The target is a DUF6455 domain-containing protein from Paracoccaceae, and the chain shown may be only one domain of it. The binder is a nanobody, a single antibody domain that reaches its target mainly through three loops, CDR1, CDR2 and CDR3. The structures and effects described here are computed by a prediction model, not measured, and real binding may differ.

Target sequence: MFEWIRRLARQDHDLATISALGERDLSDMGVSREQALNLAAMPRAIPARVQAMGRVFDLDADALQRDRAQWVNMVETCAECPHTLECRSFLSLGDFARPGAAGFCPNSAAFRGQTAAA

Starting design: QVQLQESGGGLVQAGGSLRLSCAASGGSLSLYPLAWFRQAPGKAREFAAGIGVNGGTTDYEDSVKGRFTISRDNAKNTMYLQMNSLKPEDTAVYYCAARYFFLGGELSEEEGYQYWGKGTQVTVSS

Computed backbone of the complex, before any changes:
Amino acid sequence: MFEWIRRLARQDHDLATISALGERDLSDMGVSREQALNLAAMPRAIPARVQAMGRVFDLDADALQRDRAQWVNMVETCAECPHTLECRSFLSLGDFARPGAAGFCPNSAAFRGQTAAA
Amino acid sequence: QVQLQESGGGLVQAGGSLRLSCAASGGSLSLYPLAWFRQAPGKAREFAAGIGVNGGTTDYEDSVKGRFTISRDNAKNTMYLQMNSLKPEDTAVYYCAARYFFLGGELSEEEGYQYWGKGTQVTVSS
Repeated sequence: MFEWIRRLARQDHDLATISALGERDLSDMGVSREQALNLAAMPRAIPARVQAMGRVFDLDADALQRDRAQWVNMVETCAECPHTLECRSFLSLGDFARPGAAGFCPNSAAFRGQTAAA
Repeated sequence: QVQLQESGGGLVQAGGSLRLSCAASGGSLSLYPLAWFRQAPGKAREFAAGIGVNGGTTDYEDSVKGRFTISRDNAKNTMYLQMNSLKPEDTAVYYCAARYFFLGGELSEEEGYQYWGKGTQVTVSS
């Protein structure tokens, strides 16, 4: 309850800041204003989870964010993912988490595409 | 596009203080997590200090904790590093860096930073 209220208050602050950004700032980040608002409202655990899954496919943060549009899509997909419990269990395997077992992940095709292009 | 420029470096005696500034042009820093990295001669660049959006989170490399203070002033589009009790091992080129707010990872992870300044030399004499 209180954490939900705290998150809502922080979201309102971030919304005001993002609403004040110029179009040049948004273009430099590679996102629309609507995308920036959505990303600012997300828990920070979601981008971290995308990066943790990317490491399973041997992708570091630089590789994952190289295509900004794809990075944003992966983060938004992960934010709405119904498999969060399975994902946490899978990632807890550490070095034993293999790409071949990541079929539950709606981003698995995107990760494989980035690995093949490298 | 954001461009970063460091200033405030120079020569100082051990035990002295310096304040580094990192000013941005071409865009606002207000939603960027920011950091200072440093590179001593012949060494890899290393994290010194980082600060989150709105200044709510800070992180420091152990050797500078308690002596260095990172801060930001979004109204002036500037980040600062106050360096006190300087030691000869603090001699390095200091770089400011900015990362996108929507990336995961630690403030200390160099690979997450998109924009870098040219660096400012800090030399601490014994």

Residues are numbered sequentially along each chain, so the nanobody numbers do not follow an antibody numbering scheme.

The starting design sits on a mostly helical face of the target. At its centre is a greasy patch that includes the target's M29, V31, A36, L39, A40 and W71, and around it lie charged residues such as D28, R44, R55, D62 and R68. The long CDR3 of the binder does most of the work. Its F101 rests on M29, A36, L39 and A40, F102 covers V31, L39, R68 and W71, and L103 lies against Q65 and W71. Next to them, the side chain of Y100 hydrogen-bonds to the backbone of D28 and touches M29 and R68, while the backbone of G104 hydrogen-bonds to Q51. E111 touches A61 but sits near D60, which carries the same negative charge.

The other loops add contacts at the edges. In CDR1, L31 meets T17 and I18, and Y32 meets M29. In CDR2, N54 hydrogen-bonds to H13. Q1, at the start of the framework, makes a backbone hydrogen bond to D28. This design is the first template, and each round is compared with the template of the moment.

## Round 1: S28Y, Y100M, G105N

One replacement is in CDR1 and two are in CDR3. S28 only grazes the target's D25, and G105 only grazes Q51. Y100 is more engaged, with its side-chain hydrogen bond to the backbone of D28 and its packing against M29 and R68.

Together, the three replacements are predicted to destabilize the complex, so the template is unchanged. The new side chains have no reliably predicted placement, which leaves no new contacts to compare. A likely factor is the loss of tyrosine's ring and hydroxyl at 100, since methionine has neither, but the round cannot separate this from the other two changes.

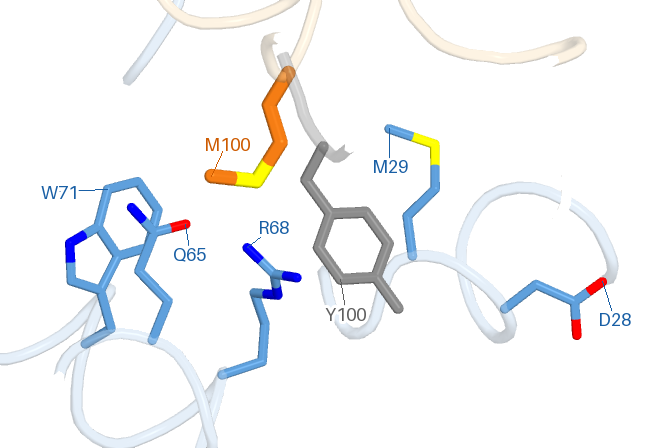
Close-up of Y100M, with the old side chain in gray, the new one in orange and target residues including D28, M29 and R68 in blue. Only one of the repeated predictions is pictured each time, with dashes for its possible hydrogen bonds; the discussion ignores those that don't recur across predictions.

## Round 2: Y32D, V53L, G104D

This round changes one residue in each loop. Y32 in CDR1 packs against the target's M29. V53 in CDR2 has no lasting contact with the target. G104 in CDR3 has no side chain, and its backbone hydrogen-bonds to Q51.

The predicted effect is negative, and the template stays as it was. None of the three new residues settles into a dependable position. Y32D swaps an aromatic ring beside a greasy methionine for a charged group, and G104D adds bulk where there was none. Either could plausibly hurt, and nothing here tells them apart.

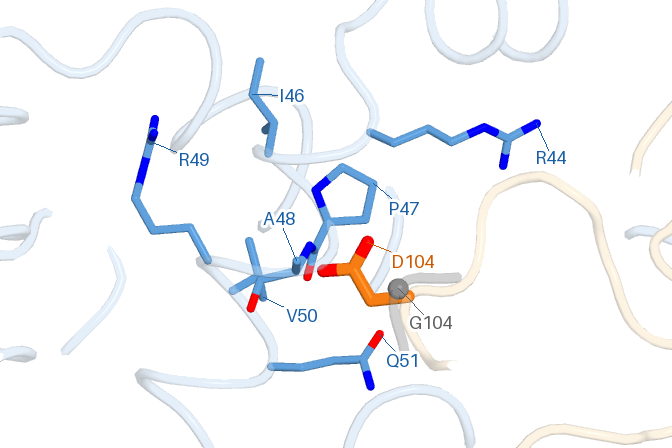
Close-up of G104D, laid onto the template's pose, near the target's R44, P47, A48 and Q51.

## Round 3: G112L

G112 lies late in CDR3 and makes no steady contact with the target. The replacement puts a large greasy side chain where there was only a hydrogen.

G112L is predicted to be harmful, and the template does not change. The position of the leucine is not predicted with confidence. Since G112 has no contact to lose, the interface does not explain the result. One possibility is that the added bulk disturbs the shape of the loop.

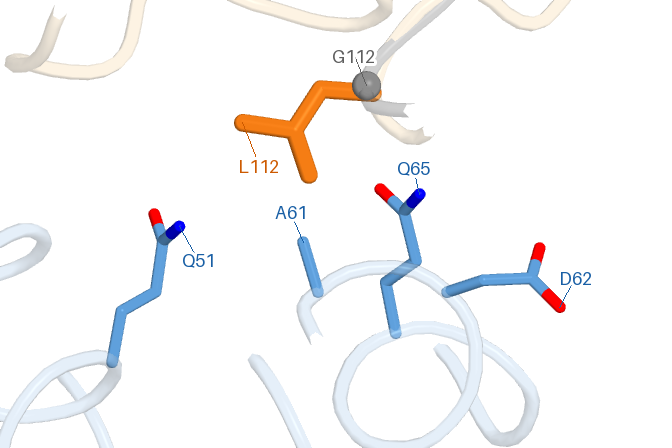
Close-up of G112L, laid onto the template's pose, near the target's Q51, A61, D62 and Q65.

## Round 4: Y100R

Here Y100 is replaced alone. In the template its side chain hydrogen-bonds to the backbone of D28 and packs against M29 and R68.

The arginine is predicted to destabilize the complex, so the tyrosine stays. No trustworthy placement emerges for the new side chain. The likely reason is that arginine lacks the aromatic ring and brings a positive charge close to R68, which is also positive.

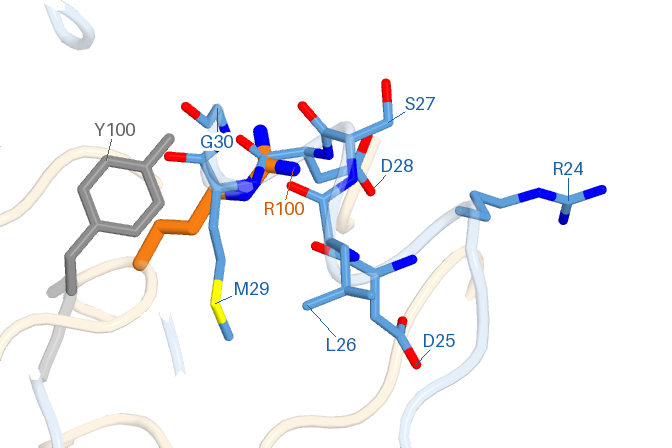
Close-up of Y100R, laid onto the template's pose, near the target's D25, D28 and M29.

## Round 5: L31F, F102W, Q114K

L31 in CDR1 packs against the target's T17 and I18. F102 in CDR3 packs against V31, L39, R68 and W71. Q114, at the far end of CDR3, comes only lightly near Q65.

The combination is predicted to stabilize the complex strongly, and all three replacements enter the template. F31 now reaches A20, L21, D25 and M29 as well as T17 and I18. W102 keeps the old contacts of F102, adds M29 and hydrogen-bonds to Q65. K114 forms a salt bridge with D62. Elsewhere, V53 gains contact with T17, N54 with D14, and Y100 a hydrogen bond to R68. Larger aromatic side chains on a greasy surface, plus a pair of opposite charges, probably account for the gain, though their shares are unknown.

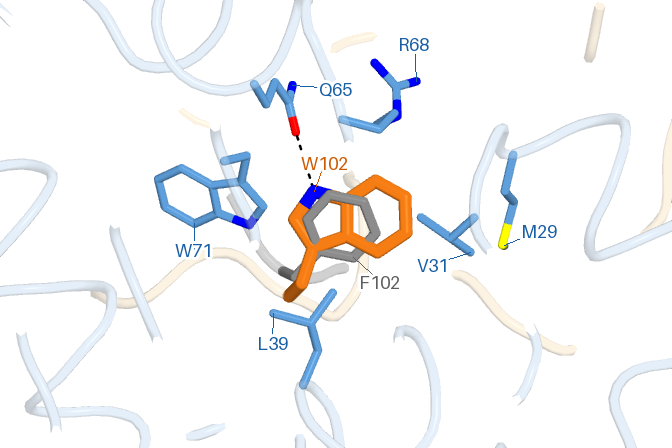
Close-up of F102W with the target's M29, V31, L39, Q65, R68 and W71.

## Round 6: G104D

G104D returns, this time alone and in the new template. The backbone of G104 still hydrogen-bonds to the target's Q51.

The replacement is predicted to be very harmful, and the glycine remains. The aspartate has no well-defined predicted position. The simplest reading is that there is little room for a side chain here, so that adding one upsets the close approach of the backbone to Q51.

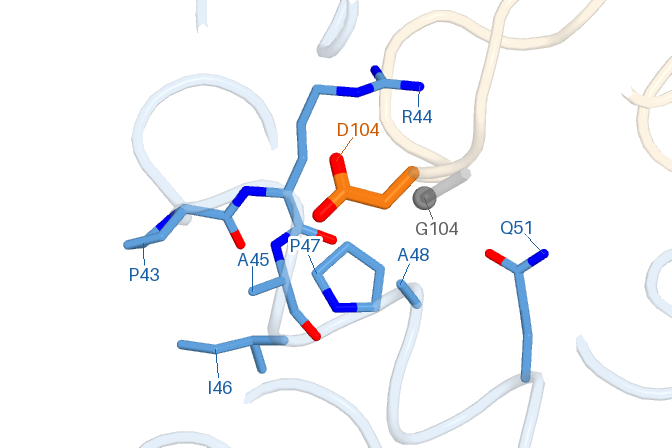
Close-up of G104D, laid onto the template's pose, near the target's R44, P47, A48 and Q51.

## Round 7: N54G, G55N

These neighbours in CDR2 in effect trade places, moving the asparagine one position along. N54 packs against the target's D14, while G55 has no steady contact.

The predicted effect is positive, and both replacements join the template. The new contacts are faint: G54 lies near D14 and T17, and N55 lies near D14. They do not explain the gain. A better loop shape is possible, since glycine is more flexible than asparagine, but that is a guess, and the two changes are not tested apart.

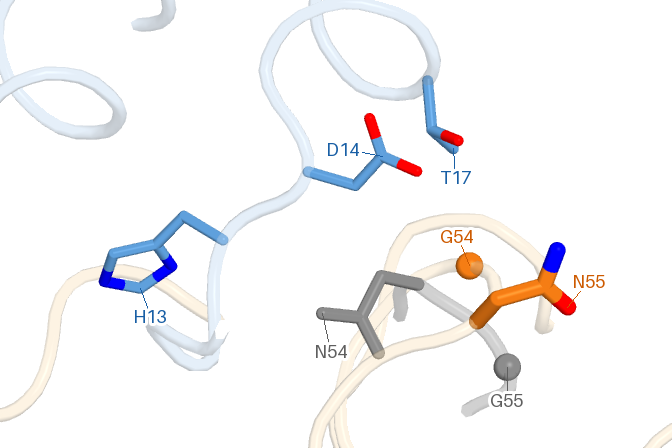
Close-up of N54G and G55N beside the target's H13, D14 and T17.

## Round 8: Y100W, W102E, G105E

All three replacements are in CDR3. Y100 packs against M29, Q65 and R68 and hydrogen-bonds to R68. W102 covers M29, V31, L39, R68 and W71 and hydrogen-bonds to Q65. G105 passes close to R44 and A48 without a firm contact.

The set is predicted to destabilize the complex severely, and the template is kept. The placement of all three new side chains is uncertain. W102E is a strong suspect, because it puts a charged group where a large aromatic one covered greasy residues. Still, Y100W also removes a hydroxyl, and the round does not divide the blame.

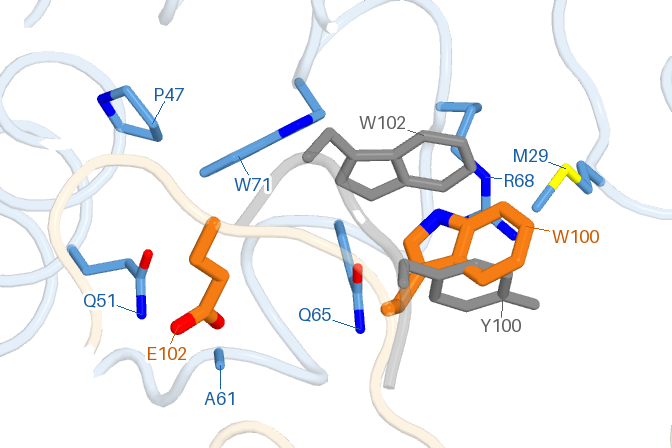
Close-up of Y100W and W102E, laid onto the template's pose, near the target's M29, Q65, R68 and W71.

## Round 9: S28P, F101M

S28 in CDR1 lies at the margin, just within reach of the target's D25. F101 in CDR3 is central, packed against I18, M29, A36, L39 and A40.

Together the replacements are predicted to be very harmful, so neither is adopted. The prediction gives no firm position for either new residue. Methionine is greasy but lacks the flat ring of phenylalanine, which may fit this patch less well. Proline restricts the backbone and could matter too.

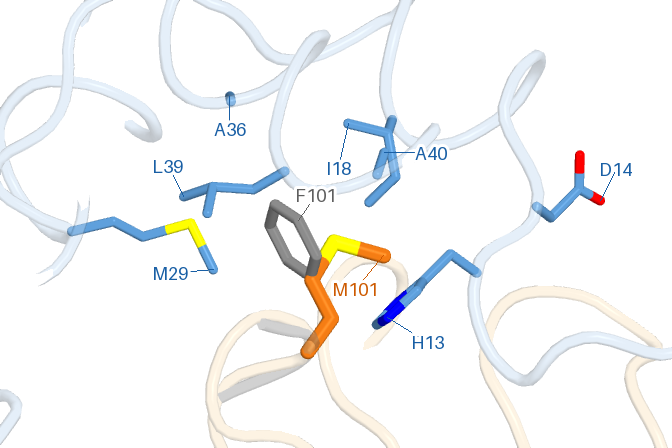
Close-up of F101M, laid onto the template's pose, near the target's I18, M29, A36, L39 and A40.

## Round 10: V53K, T57R, Y100K

Three positively charged residues come in together. V53 in CDR2 packs against the target's T17, and T57, also in CDR2, lies close to R10. Y100 in CDR3 packs against M29, Q65 and R68 and hydrogen-bonds to R68.

The predicted effect is strongly negative, and the template holds. None of the new side chains can be placed reliably. Like charges offer a plausible reason: R57 would be near R10, and K100 near R68. K100 would also lack the aromatic ring. The separate effects remain unknown.

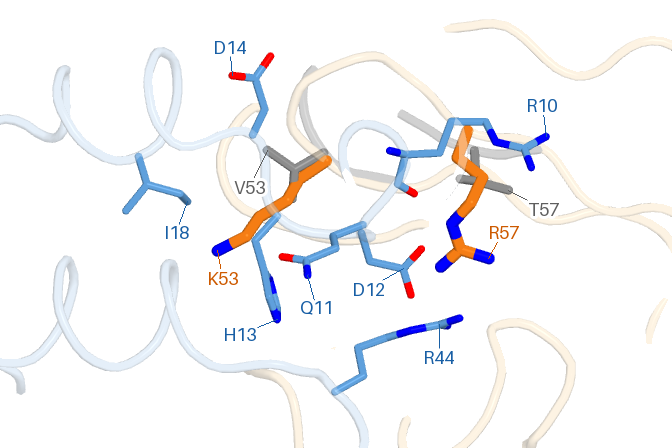
Close-up of V53K and T57R, laid onto the template's pose, near the target's R10, H13 and D14.

## Round 11: F31L, W102F, L103D

Two of these replacements restore residues of the starting design, and L103D is new. F31 packs against the target's T17, I18, A20, L21 and D25. W102 covers M29, V31, L39, R68 and W71 and hydrogen-bonds to Q65. L103 packs against Q51, A61, Q65 and W71.

This combination is predicted to destabilize the complex by a wide margin, and the template is untouched. No new contacts can be described with confidence. Two side chains shrink, and a third exchanges a greasy group for a negative charge. All three changes may contribute, and their effects cannot be separated.

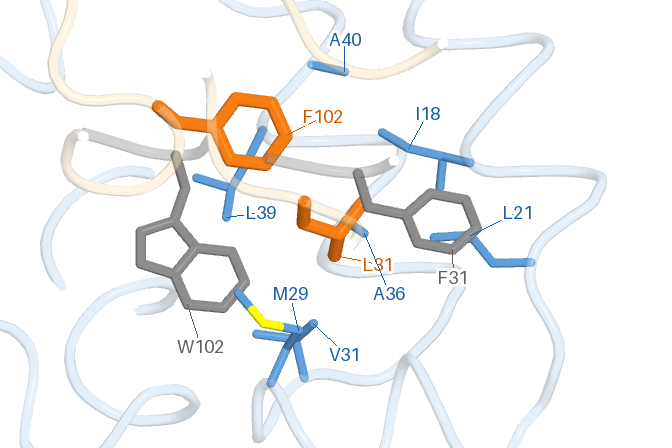
Close-up of F31L and W102F with the target's I18, L21, M29, V31 and L39.

## Round 12: G104R

Position 104 now receives a long, positively charged side chain. The glycine it replaces makes a backbone hydrogen bond to the target's Q51.

G104R is predicted to be very harmful, and the glycine stays in the template. The arginine finds no clear predicted position. Aspartate, with the opposite charge, also fares badly here, so the likely problem is the presence of a side chain more than the sign of its charge.

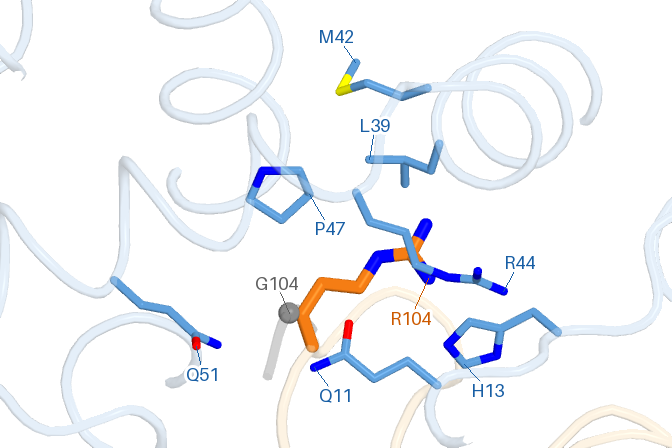
Close-up of G104R near the target's R44, P47 and Q51.

## Round 13: S28K, W102L, E111N

S28 in CDR1 lies near the target's D25. W102 covers the greasy patch and hydrogen-bonds to Q65. E111, late in CDR3, now forms a salt bridge with R55, hydrogen-bonds to the backbone of A61 and packs against A61.

The predicted effect is strongly negative, and none of the three is carried forward. Their new contacts are not resolved. W102L gives up aromatic surface, and E111N gives up the charge that pairs with R55. Both are reasonable causes, but neither is isolated here.

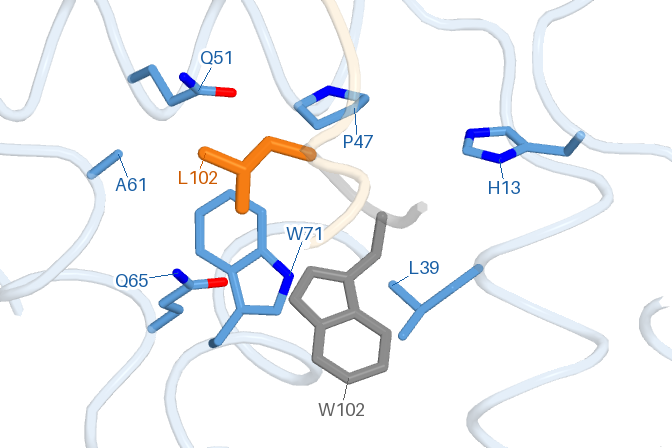
Close-up of W102L, laid onto the template's pose, near the target's L39, Q65 and W71.

## Round 14: L103K

L103 is replaced alone. It sits in CDR3, packed against the target's Q51, A61, Q65 and W71.

Lysine is predicted to destabilize the complex greatly, and the template keeps its leucine. The new side chain has no dependable position. The probable reason is that a charged group is a poor substitute for a greasy one against A61 and W71.

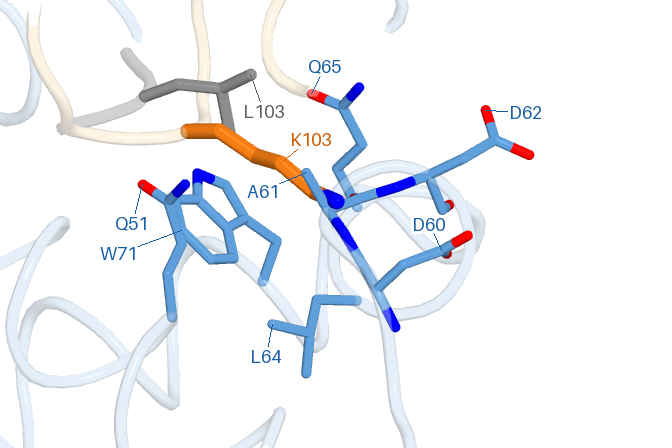
Close-up of L103K, laid onto the template's pose, near the target's Q51, A61, Q65 and W71.

## Round 15: F31M

F31 in CDR1 packs against the target's T17, I18, A20, L21 and D25. The replacement is also greasy, but it is flexible and has no ring.

F31M is predicted to be harmful, so phenylalanine remains. This time the new contacts are clear. M31 still touches L21 and picks up L26 and M29, but it loses T17, I18, A20 and D25. The broad aromatic ring probably covers this part of the target better than the narrower methionine.

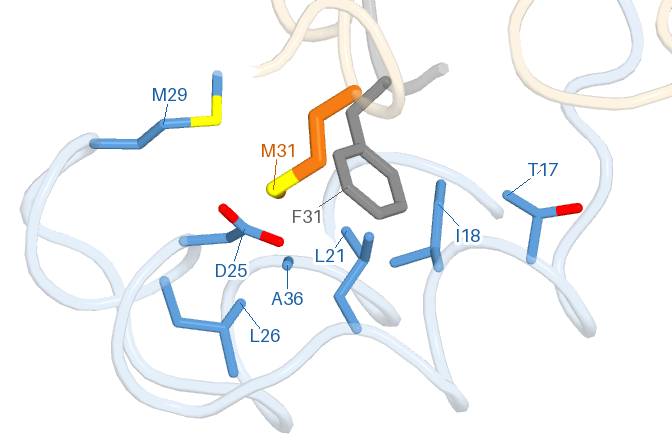
Close-up of F31M with the target's T17, I18, L21, D25, L26 and M29.

## Round 16: W102L

W102L is now tried without companions. The tryptophan packs against the target's M29, V31, L39, R68 and W71 and hydrogen-bonds to Q65.

The replacement is predicted to be very harmful, and W102 stays. Leucine's placement is not settled. It is greasy too, so the likely losses are the size and aromaticity of tryptophan and its hydrogen bond to Q65.

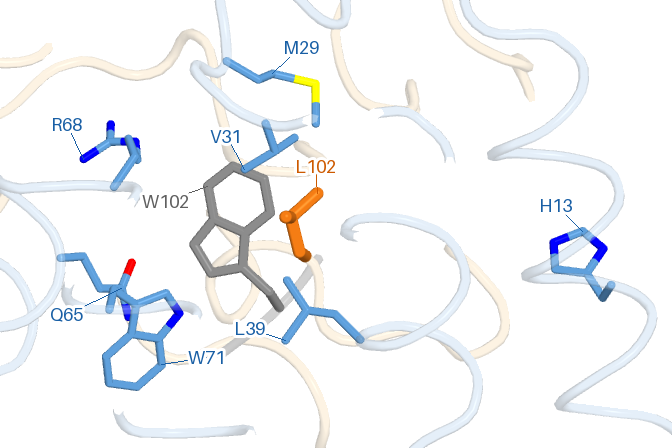
Close-up of W102L with the target's M29, V31, L39, Q65, R68 and W71.

## Round 17: S28N

S28 in CDR1 comes only marginally near the target's D25. Asparagine is somewhat larger, and it is polar and uncharged like serine.

S28N is predicted to be helpful, and it enters the template. N28 has the same light contact with D25 as before, so the visible contacts do not explain the improvement.

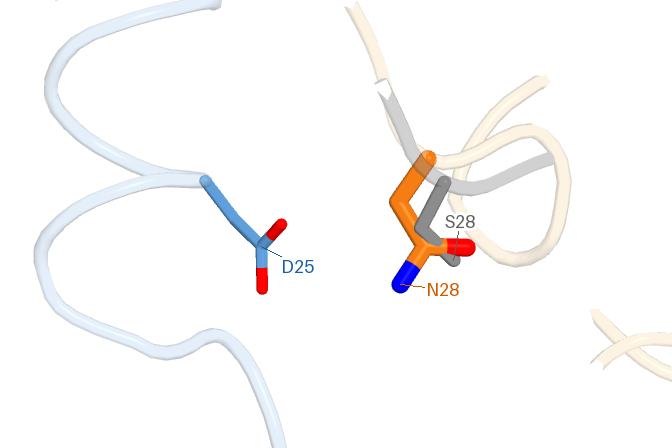
Close-up of S28N beside the target's D25.

## Round 18: G56N

G56 in CDR2 has no steady contact with the target. The replacement gives it a polar side chain.

G56N is predicted to be harmless, with almost no net effect, and the template keeps its glycine. Yet new contacts do appear: N56 hydrogen-bonds to H13 and packs against it, and T57 gains contact with R10. The gain may be offset by a cost elsewhere, such as lost loop flexibility, but the contacts do not show one.

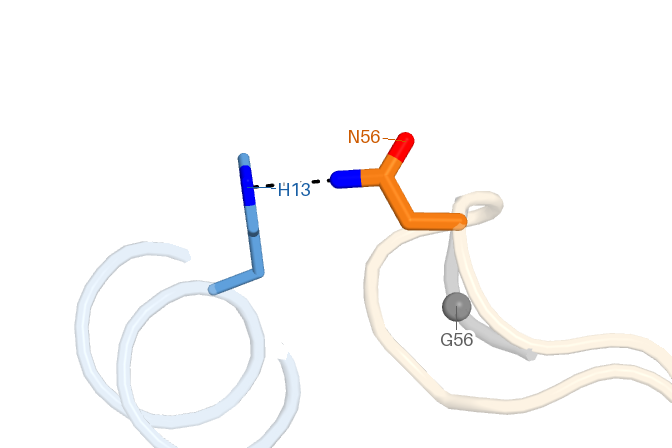
Close-up of G56N with the target's H13.

## The best design

The best design is the template that includes S28N. It also carries L31F, F102W, Q114K, N54G and G55N, and it is predicted to be much more stable in complex than the starting design.

Final design: QVQLQESGGGLVQAGGSLRLSCAASGGNLSFYPLAWFRQAPGKAREFAAGIGVGNGTTDYEDSVKGRFTISRDNAKNTMYLQMNSLKPEDTAVYYCAARYFWLGGELSEEEGYKYWGKGTQVTVSS

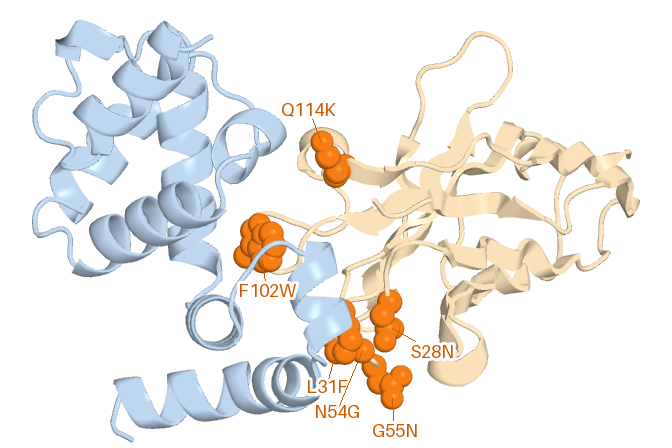
The whole final complex, with the target in pale blue, the binder in pale orange and the side chains that differ from the starting design as orange spheres.

## What this target wants from a binder

The predictions favor a binder that covers the greasy helical patch with large aromatic side chains. Position 102 is the clearest case: tryptophan spans M29, V31, L39, R68 and W71 and hydrogen-bonds to Q65, and leucine alone is predicted to be much worse. Position 31 favors phenylalanine over methionine. Position 101 probably wants its phenylalanine as well, though methionine there is tried only alongside S28P.

Position 103 calls for a greasy side chain, since lysine alone does badly, and aspartate appears in a combination that also fails. Position 100 suits tyrosine, which offers both a ring and a hydroxyl. Arginine alone is unfavorable, and methionine, tryptophan and lysine all occur in losing combinations. Position 104 should stay glycine, because aspartate and arginine each fail alone. Position 112 also favors glycine over leucine.

At the rim, charges should match the target. K114 pairs with D62 and E111 with R55, but the value of each pair is not isolated. Adding positive charge near R10 or R68 looks unwise. CDR2 tolerates small polar changes, and the gain from N54G with G55N belongs to the pair. Asparagine at 28 is favored for reasons the contacts do not reveal. G56N is a useful caution: a new hydrogen bond does not guarantee a better predicted complex.